Substitutions in a nanobody designed against phenylphosphate carboxylase subunit delta

Target, phenylphosphate carboxylase subunit delta from Gemmatimonadota: MSSISAESARKVRVVLLDVDGVMTDGGLYYSASDRGEAEGRRFHVHDGLAVHMLRRAGVEVAVVSGKISAPVRKRAESLGIVEIHQVSAFGKLEAVDGILRRLGATWDEAAFLADDLADLPVLREVGLPAAVANAVPEVREAAGWLGEVPGGAGAVREFAEALLKGRGEWASLVEGYVAECVEHWRSKQGE

Starting nanobody, numbered sequentially along the chain: QVQLQESGGGLVQSGGSLRLSCAASRNISRFYEIGWYRQAPGNQRELVASITDYGLTIYVDSVKGRFTISRDIAENTVYLQMNSLNPEDTAVYYCKGSFKRFGKESDYWGKGTQVTVSS

In silico complex, binder last:
Amino acid sequence: MSSISAESARKVRVVLLDVDGVMTDGGLYYSASDRGEAEGRRFHVHDGLAVHMLRRAGVEVAVVSGKISAPVRKRAESLGIVEIHQVSAFGKLEAVDGILRRLGATWDEAAFLADDLADLPVLREVGLPAAVANAVPEVREAAGWLGEVPGGAGAVREFAEALLKGRGEWASLVEGYVAECVEHWRSKQGE
Amino acid sequence: QVQLQESGGGLVQSGGSLRLSCAASRNISRFYEIGWYRQAPGNQRELVASITDYGLTIYVDSVKGRFTISRDIAENTVYLQMNSLNPEDTAVYYCKGSFKRFGKESDYWGKGTQVTVSS
């Protein structure tokens, strides 16, 4: 697993995620009925905890996706993600700039985790461009961090762990999570 | 601008029940912890129960087995079911949501709802 230097990791205040091929394996599920079409996505549960840990560390998480999708919005909202932007490839630069301005963060303080050509314009501007294992060659070349886990299989977890280890915070976040689980269990004993 | 609004307080006889609600103006999963606190006259505000973004619940000893905290993410609401109330539960109950951004802790408090338990 690739490491992220302490200097680079501490600069990152915002993690921006593509969805298809990053949070998912890129697969789409379609169904059709008299009332219209429905589509689905499969998300990895390890990525969910990773988003919570990033937020616990004070790192903001945002979604920037190329397709409007109700499952994506529902997933992101369940994880406490406020910035959810479903825009075209040309719209991604403007969306990211807007996110950064609203948060009071700079492009150098942003990481973007991507798999495909549509994200290259953003990847070339962020302080920490990151690629999942299934990323196309051009995205891999642009990346300052390259993962070994494919999208939909825990790639977001892999990146979050590398980032939080670079910040020196991973071990304490894990211990905090364990302590909360134990306290939850103990606070219910004796009922 | 996150706003929290409590409801469900009132007057109840000893042994009775109340259900408090805390409605959030934004996605409640944004908070890494949201909980209920209470303050009786002359006392400091104290934790009653909390629920984390992982869904883990924590209760103080004085309310274990009598109170239940829960949340409804779809309705952006956290509940406190209070059973077997006694006069010592009389207080203003506050909802608190906590989040962290860029290393800075931020807490949001509701305005409170009065719970009065008569003997």

All structures and binding effects described here, however plausible, are computed rather than measured.

In terms of binding the target, F31K is predicted to make the binder far inferior to the running best, here the starting design. In CDR1, Phe31 only grazes target Arg55, and the lysine variant has no reliable pose. An added positive charge near that arginine may be unfavorable, or the ring may support the loop's shape.

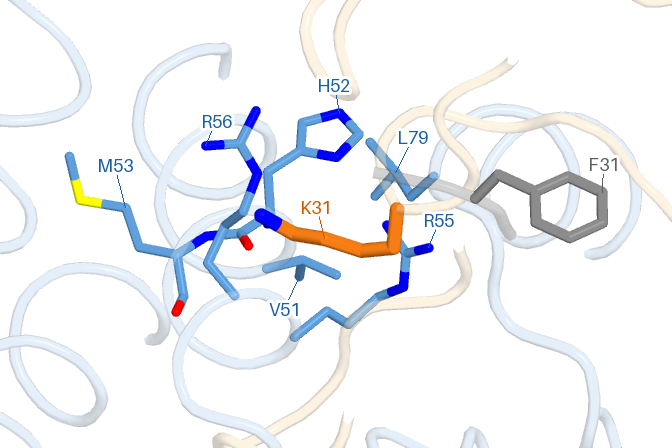
F31K overlaid on the earlier pose near target His52, Arg55 and Arg56, with the old side chain gray, the new one orange and target residues blue. Dashes in these pictures mark polar contacts in a single prediction; the text counts only contacts that most of the models share.

For R26V+Y54V against the running best, the predicted advantage in binding goes to the running best. Binder Arg26 has no lasting target contact, whereas Tyr54 in CDR2 rests against target Leu49, His52, Arg56 and Tyr177. The variant cannot be placed with confidence. Valine is probably too short to fill the tyrosine's site, although the two substitutions are not separated.

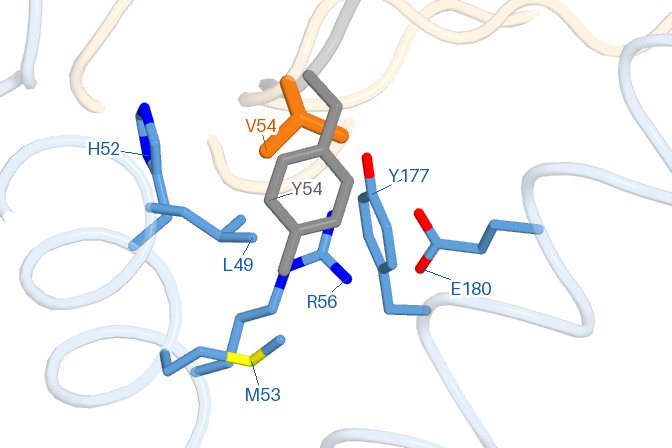
Y54V with target Leu49, His52, Arg56 and Tyr177.

With T52H+D53T, modelled binding comes out much weaker than for the running best. Binder Thr52 lies at the edge of contact with target Arg56 and Glu180, while its neighbor Asp53 hydrogen-bonds to target His52 and forms salt bridges with Arg55 and Arg56. No dependable pose emerges. Losing the carboxylate and crowding in a histidine ring could both contribute.

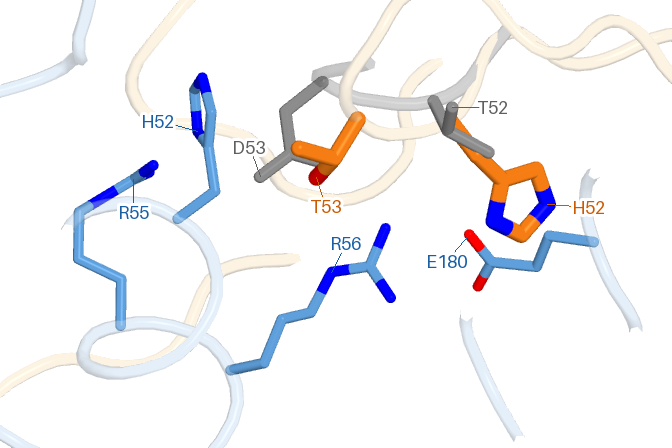
T52H+D53T overlaid on the earlier pose, with target His52, Arg55, Arg56 and Glu180.

The predicted affinity of T52E shows a steep decline from the running best, and its pose is uncertain. Glutamate might pair with target Arg56, but it also brings a negative charge toward target Glu180. Together with the histidine variant, this suggests that binder position 52 has little room for a larger side chain.

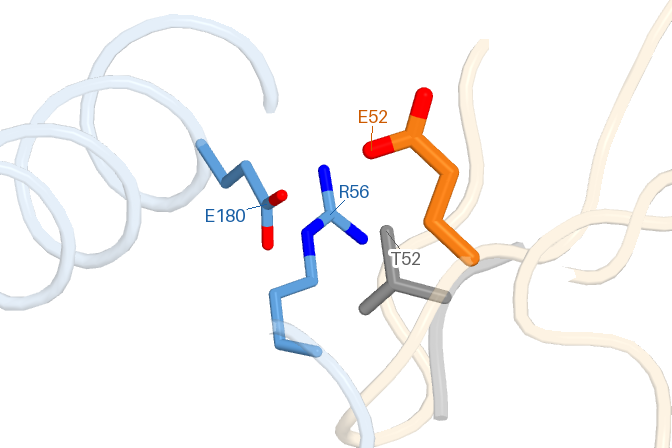
T52E with target Arg56 and Glu180.

The computed verdict on Y32F+R101I is improved binding. Binder Tyr32 leans on target Arg56, and Phe32, lacking the hydroxyl, contacts Arg55 as well. In CDR3, Ile101 gives up the arginine's salt bridge and only brushes target Glu60. Elsewhere, binder Ser29 loses its backbone hydrogen bond to target Arg55, but Thr52 gains a hydrogen bond to target Glu180, and binder Ile58 and Tyr59 settle against target His184 and Lys188, respectively. Closer seating of CDR2 may explain the gain, which cannot be assigned to either substitution. Both are carried forward.

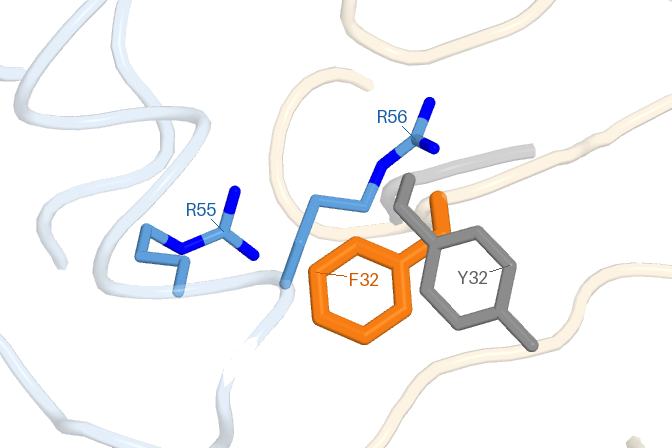
Y32F with target Arg55 and Arg56.

As to binding the target, N27M+F32R is expected to make the binder superior to the running best. In CDR1, Asn27 hydrogen-bonds to the backbone of target Glu77, whereas the longer, nonpolar Met27 lies across Glu77, Gly80 and Ile81. Binder Ser29 gains hydrogen bonds to the backbone of target Glu77 and Gly80. Binder Arg32 stays against target Arg56 despite their like charges. Target Arg55 loses its salt bridge to binder Asp53, and binder Arg30 now rests on it instead of forming a backbone hydrogen bond. A better fit of CDR1 plausibly outweighs these costs, and the pair joins the running best.

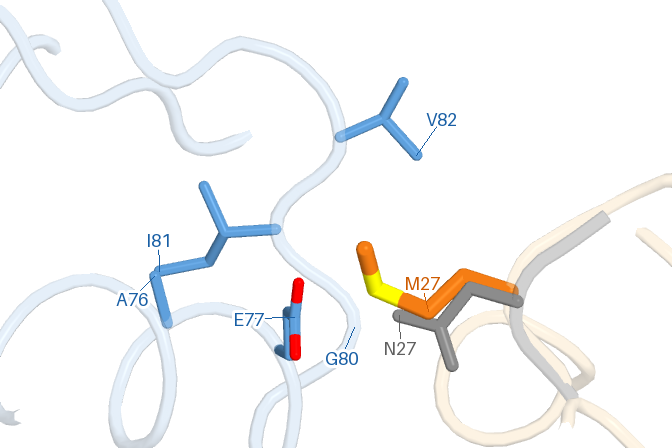
N27M with target Glu77, Gly80 and Ile81.

Comparing R30Q+G103Y with the running best gives a large predicted binding advantage to the running best. Binder Gln30 keeps contact with target Gly80 and Val82 and makes a backbone hydrogen bond to Arg55, but lacks the arginine's salt bridge to Glu60. In CDR3, where Gly103 hardly reaches target Gly58, Tyr103 covers that residue and hydrogen-bonds to target Arg167 and the Ala57 backbone. Meanwhile, binder Met27 leaves target Ile81 and binder Ser29 releases target Gly80. The new contacts apparently fail to offset weaker CDR1 anchoring or the lost flexibility of glycine.

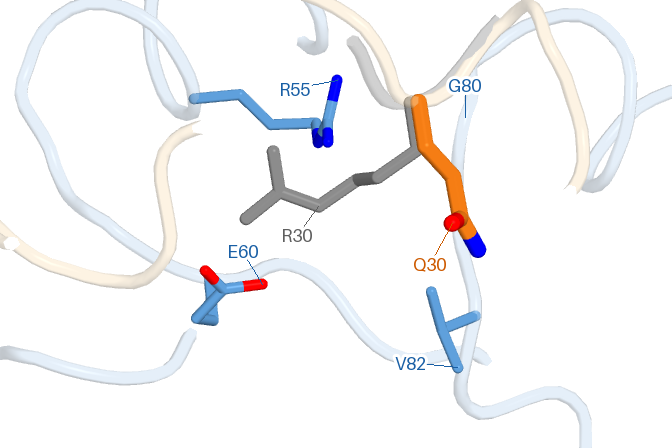
R30Q with target Arg55, Glu60, Gly80 and Val82.

With D53W+Y59L, predicted binding falls far below that of the running best, and no convincing pose remains. A bulky indole replaces binder Asp53 and cannot form its salt bridge to target Arg56. Binder Tyr59 lies against target Lys188 and hydrogen-bonds through its backbone to Ser187. Leucine could in principle keep that bond, so the lost charge is the likelier, though unproven, cause.

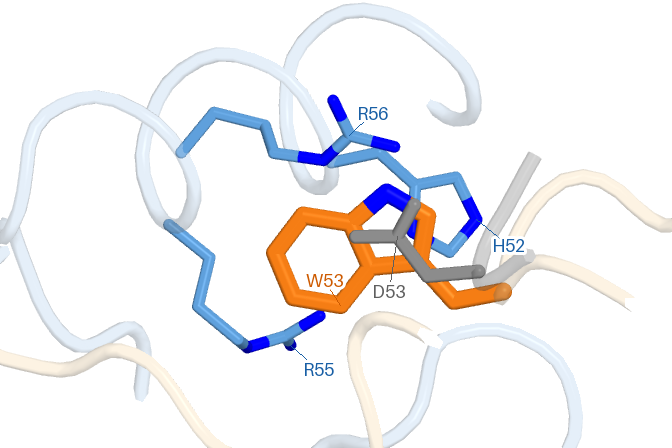
D53W overlaid on the earlier pose, with target His52, Arg55 and Arg56.

For L56R+I101T, the computed affinity drops sharply from the running best. In CDR2, Leu56 sits on a target helix at Glu180, Cys181 and His184, while binder Ile101 is only marginally in contact with target Glu60. The variant has no trustworthy pose. A long, charged arginine may suit the leucine's site poorly even with a glutamate nearby, but the threonine could also contribute.

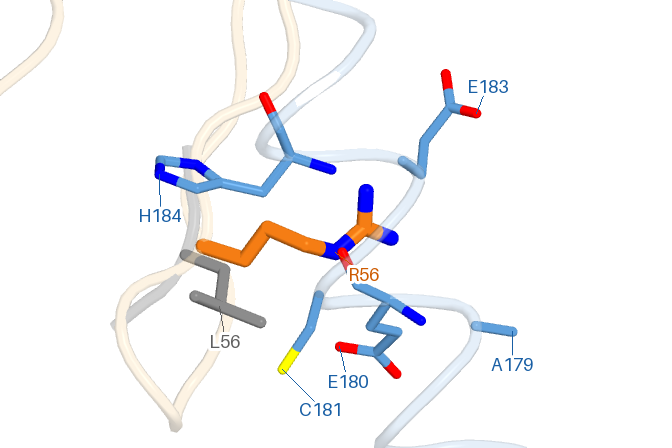
L56R overlaid on the earlier pose, with target Glu180, Cys181 and His184.

The modelled verdict on Y59G+F102Y is reduced binding. Binder Gly59 loses the contact with target Lys188 and the hydrogen bond to Ser187. In CDR3, Phe102 nestles among target Arg13, Val14, Glu60 and Leu103, whereas Tyr102 keeps only Leu103 and hydrogen-bonds to Glu83. Binder Arg30 gains hydrogen bonds and Asp53 regains its salt bridge to target Arg55, but binder Met27 and Ile58 lose target Ile81 and His184, respectively. The added polar contacts seem not to repay the lost packing.

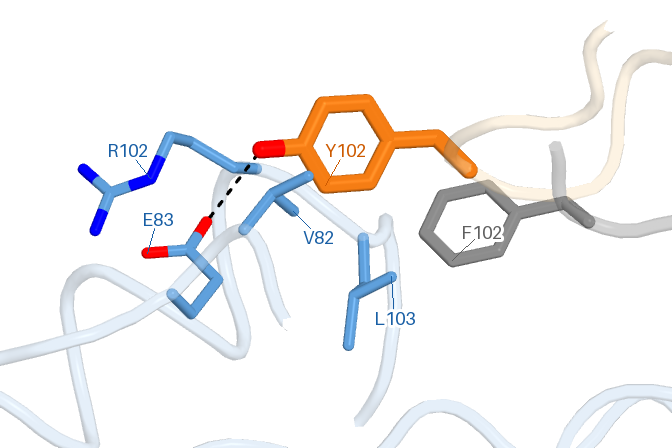
F102Y with the previous binder overlaid on the new pose, near target Val82, Glu83 and Leu103.

In terms of target binding, L56M+F102S is predicted to leave the binder inferior to the running best. Binder Met56 preserves the leucine's contacts and also reaches target Tyr177, but the small, polar Ser102 makes no stable contact. Several neighboring interactions also lapse, including the hydrogen bond from binder Lys100 to the target Arg56 backbone. Vacating the phenylalanine's site is the more probable cause, so the value of methionine remains open.

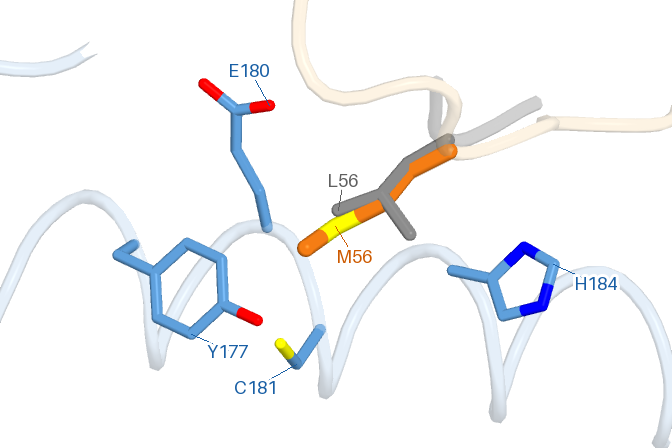
L56M with target Tyr177, Glu180, Cys181 and His184.

Between M27V+F102Y and the running best, the computed binding advantage lies heavily with the running best. Valine at binder position 27 is probably too short to span target Glu77, Gly80 and Ile81, and tyrosine again adds a hydroxyl at the Phe102 site. The pose is unresolved. Since the earlier Tyr102 variant keeps a pose, weakening CDR1 and CDR3 together may be what is costly here.

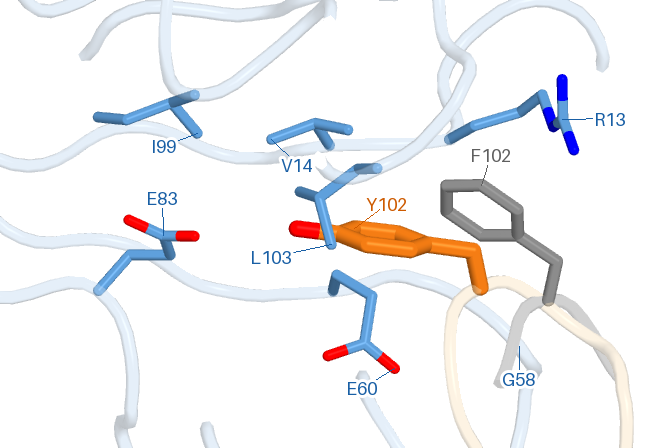
F102Y overlaid on the earlier pose, with target Arg13, Val14, Glu60 and Leu103.

With K100A, predicted binding comes out stronger than for the running best. In CDR3, Lys100 hydrogen-bonds to the backbone of target Arg56, whereas Ala100 merely skims target Glu60. Binder Tyr54 gains contact with target Met53, and binder Ile58 loses target His184. These changes alone hardly explain the improvement, but removing a positive charge near target Arg55 and Arg56 may be worth more than the hydrogen bond. The substitution is retained.

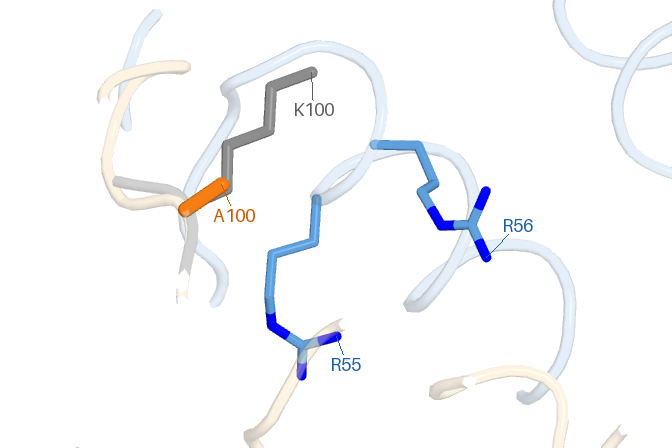
K100A with target Arg55 and Arg56.

The expected affinity of I58P+F102H marks a large decline from the running best, with no credible pose. Binder Ile58 contacts target Glu183, and proline may distort the backbone between Thr57 and Tyr59, both of which hydrogen-bond to the target. Histidine at binder position 102 is smaller and more polar than the phenylalanine that meets target Val14 and Leu103. Either change could be responsible.

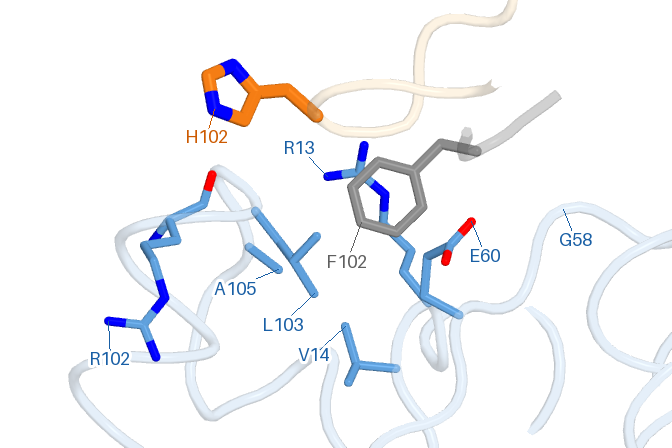
F102H overlaid on the earlier pose, with target Arg13, Val14, Glu60 and Leu103.

The predicted verdict on Y54D is greatly reduced binding. Binder Tyr54 now touches target Leu49, His52, Met53, Arg56, Tyr177 and Glu180, and the aspartate variant has no well-defined pose. A short carboxylate presumably cannot cover this partly nonpolar surface and may repel Glu180. This single substitution agrees with the valine variant in pointing to a need for a large side chain.

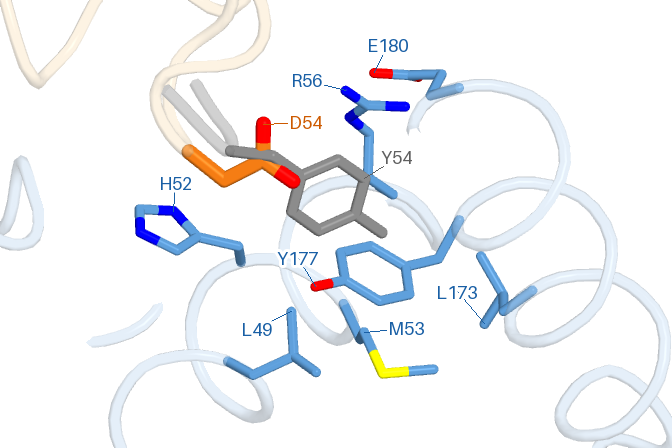
Y54D overlaid on the earlier pose, with target Leu49, His52, Met53, Arg56, Tyr177 and Glu180.

For binding the target, D53I+I58T is computed to make the binder far inferior to the running best. Isoleucine cannot maintain the salt bridge from binder Asp53 to target Arg56, and Thr58 offers less nonpolar surface to target Glu183. The variant's placement is unreliable. Every replacement of Asp53 fares very poorly, which suggests that its charge matters, although each comes with a second substitution.

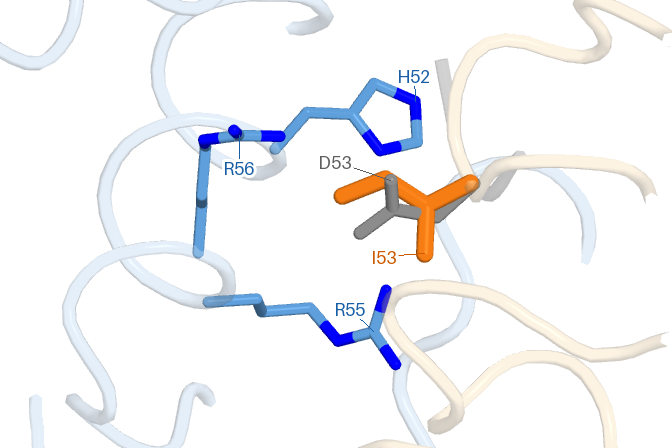
D53I with target His52, Arg55 and Arg56.

The best design overall carries N27M+Y32R+K100A+R101I, has a confidently modelled interface and is predicted to bind far better than the starting design.

Final sequence: QVQLQESGGGLVQSGGSLRLSCAASRMISRFREIGWYRQAPGNQRELVASITDYGLTIYVDSVKGRFTISRDIAENTVYLQMNSLNPEDTAVYYCKGSFAIFGKESDYWGKGTQVTVSS

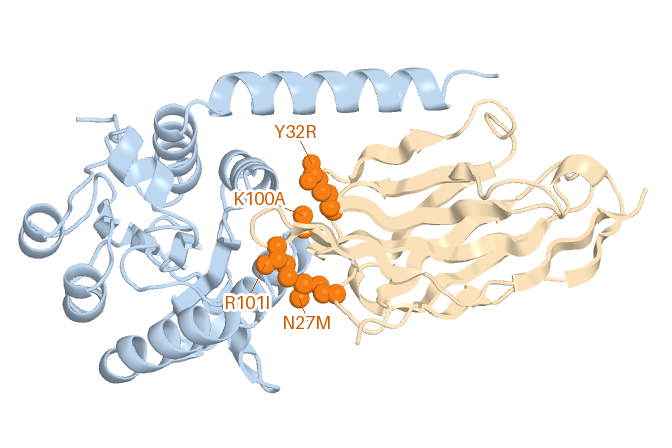
The final complex, with the target pale blue, the binder pale orange and side chains that differ from the start as orange spheres.

The predictions favor a binder centered on CDR2. The clearest preferences are for a large aromatic, Tyr54, over target Leu49, Met53 and Tyr177, and a small hydroxyl side chain, Thr52, beside target Glu180. Paired substitutions also support an acidic Asp53 facing target Arg56 and a nonpolar Leu56 on the target helix from Glu180 to His184, along which binder residues 57 to 59 add packing and backbone hydrogen bonds.

On the flanks, the models favor a long nonpolar Met27 against target Gly80 and Ile81, Arg30 paired with target Glu60, and Phe102 against target Val14 and Leu103, although none is tested alone. Alanine is preferred to lysine at binder position 100, and lysine is disfavored at 31, yet Arg32 is accommodated, so positive charge near the target's arginines needs judging site by site. The changes to avoid appear to be enlarging binder position 52, removing the charge at 53, shrinking 54, and trading close packing at 102 for polarity.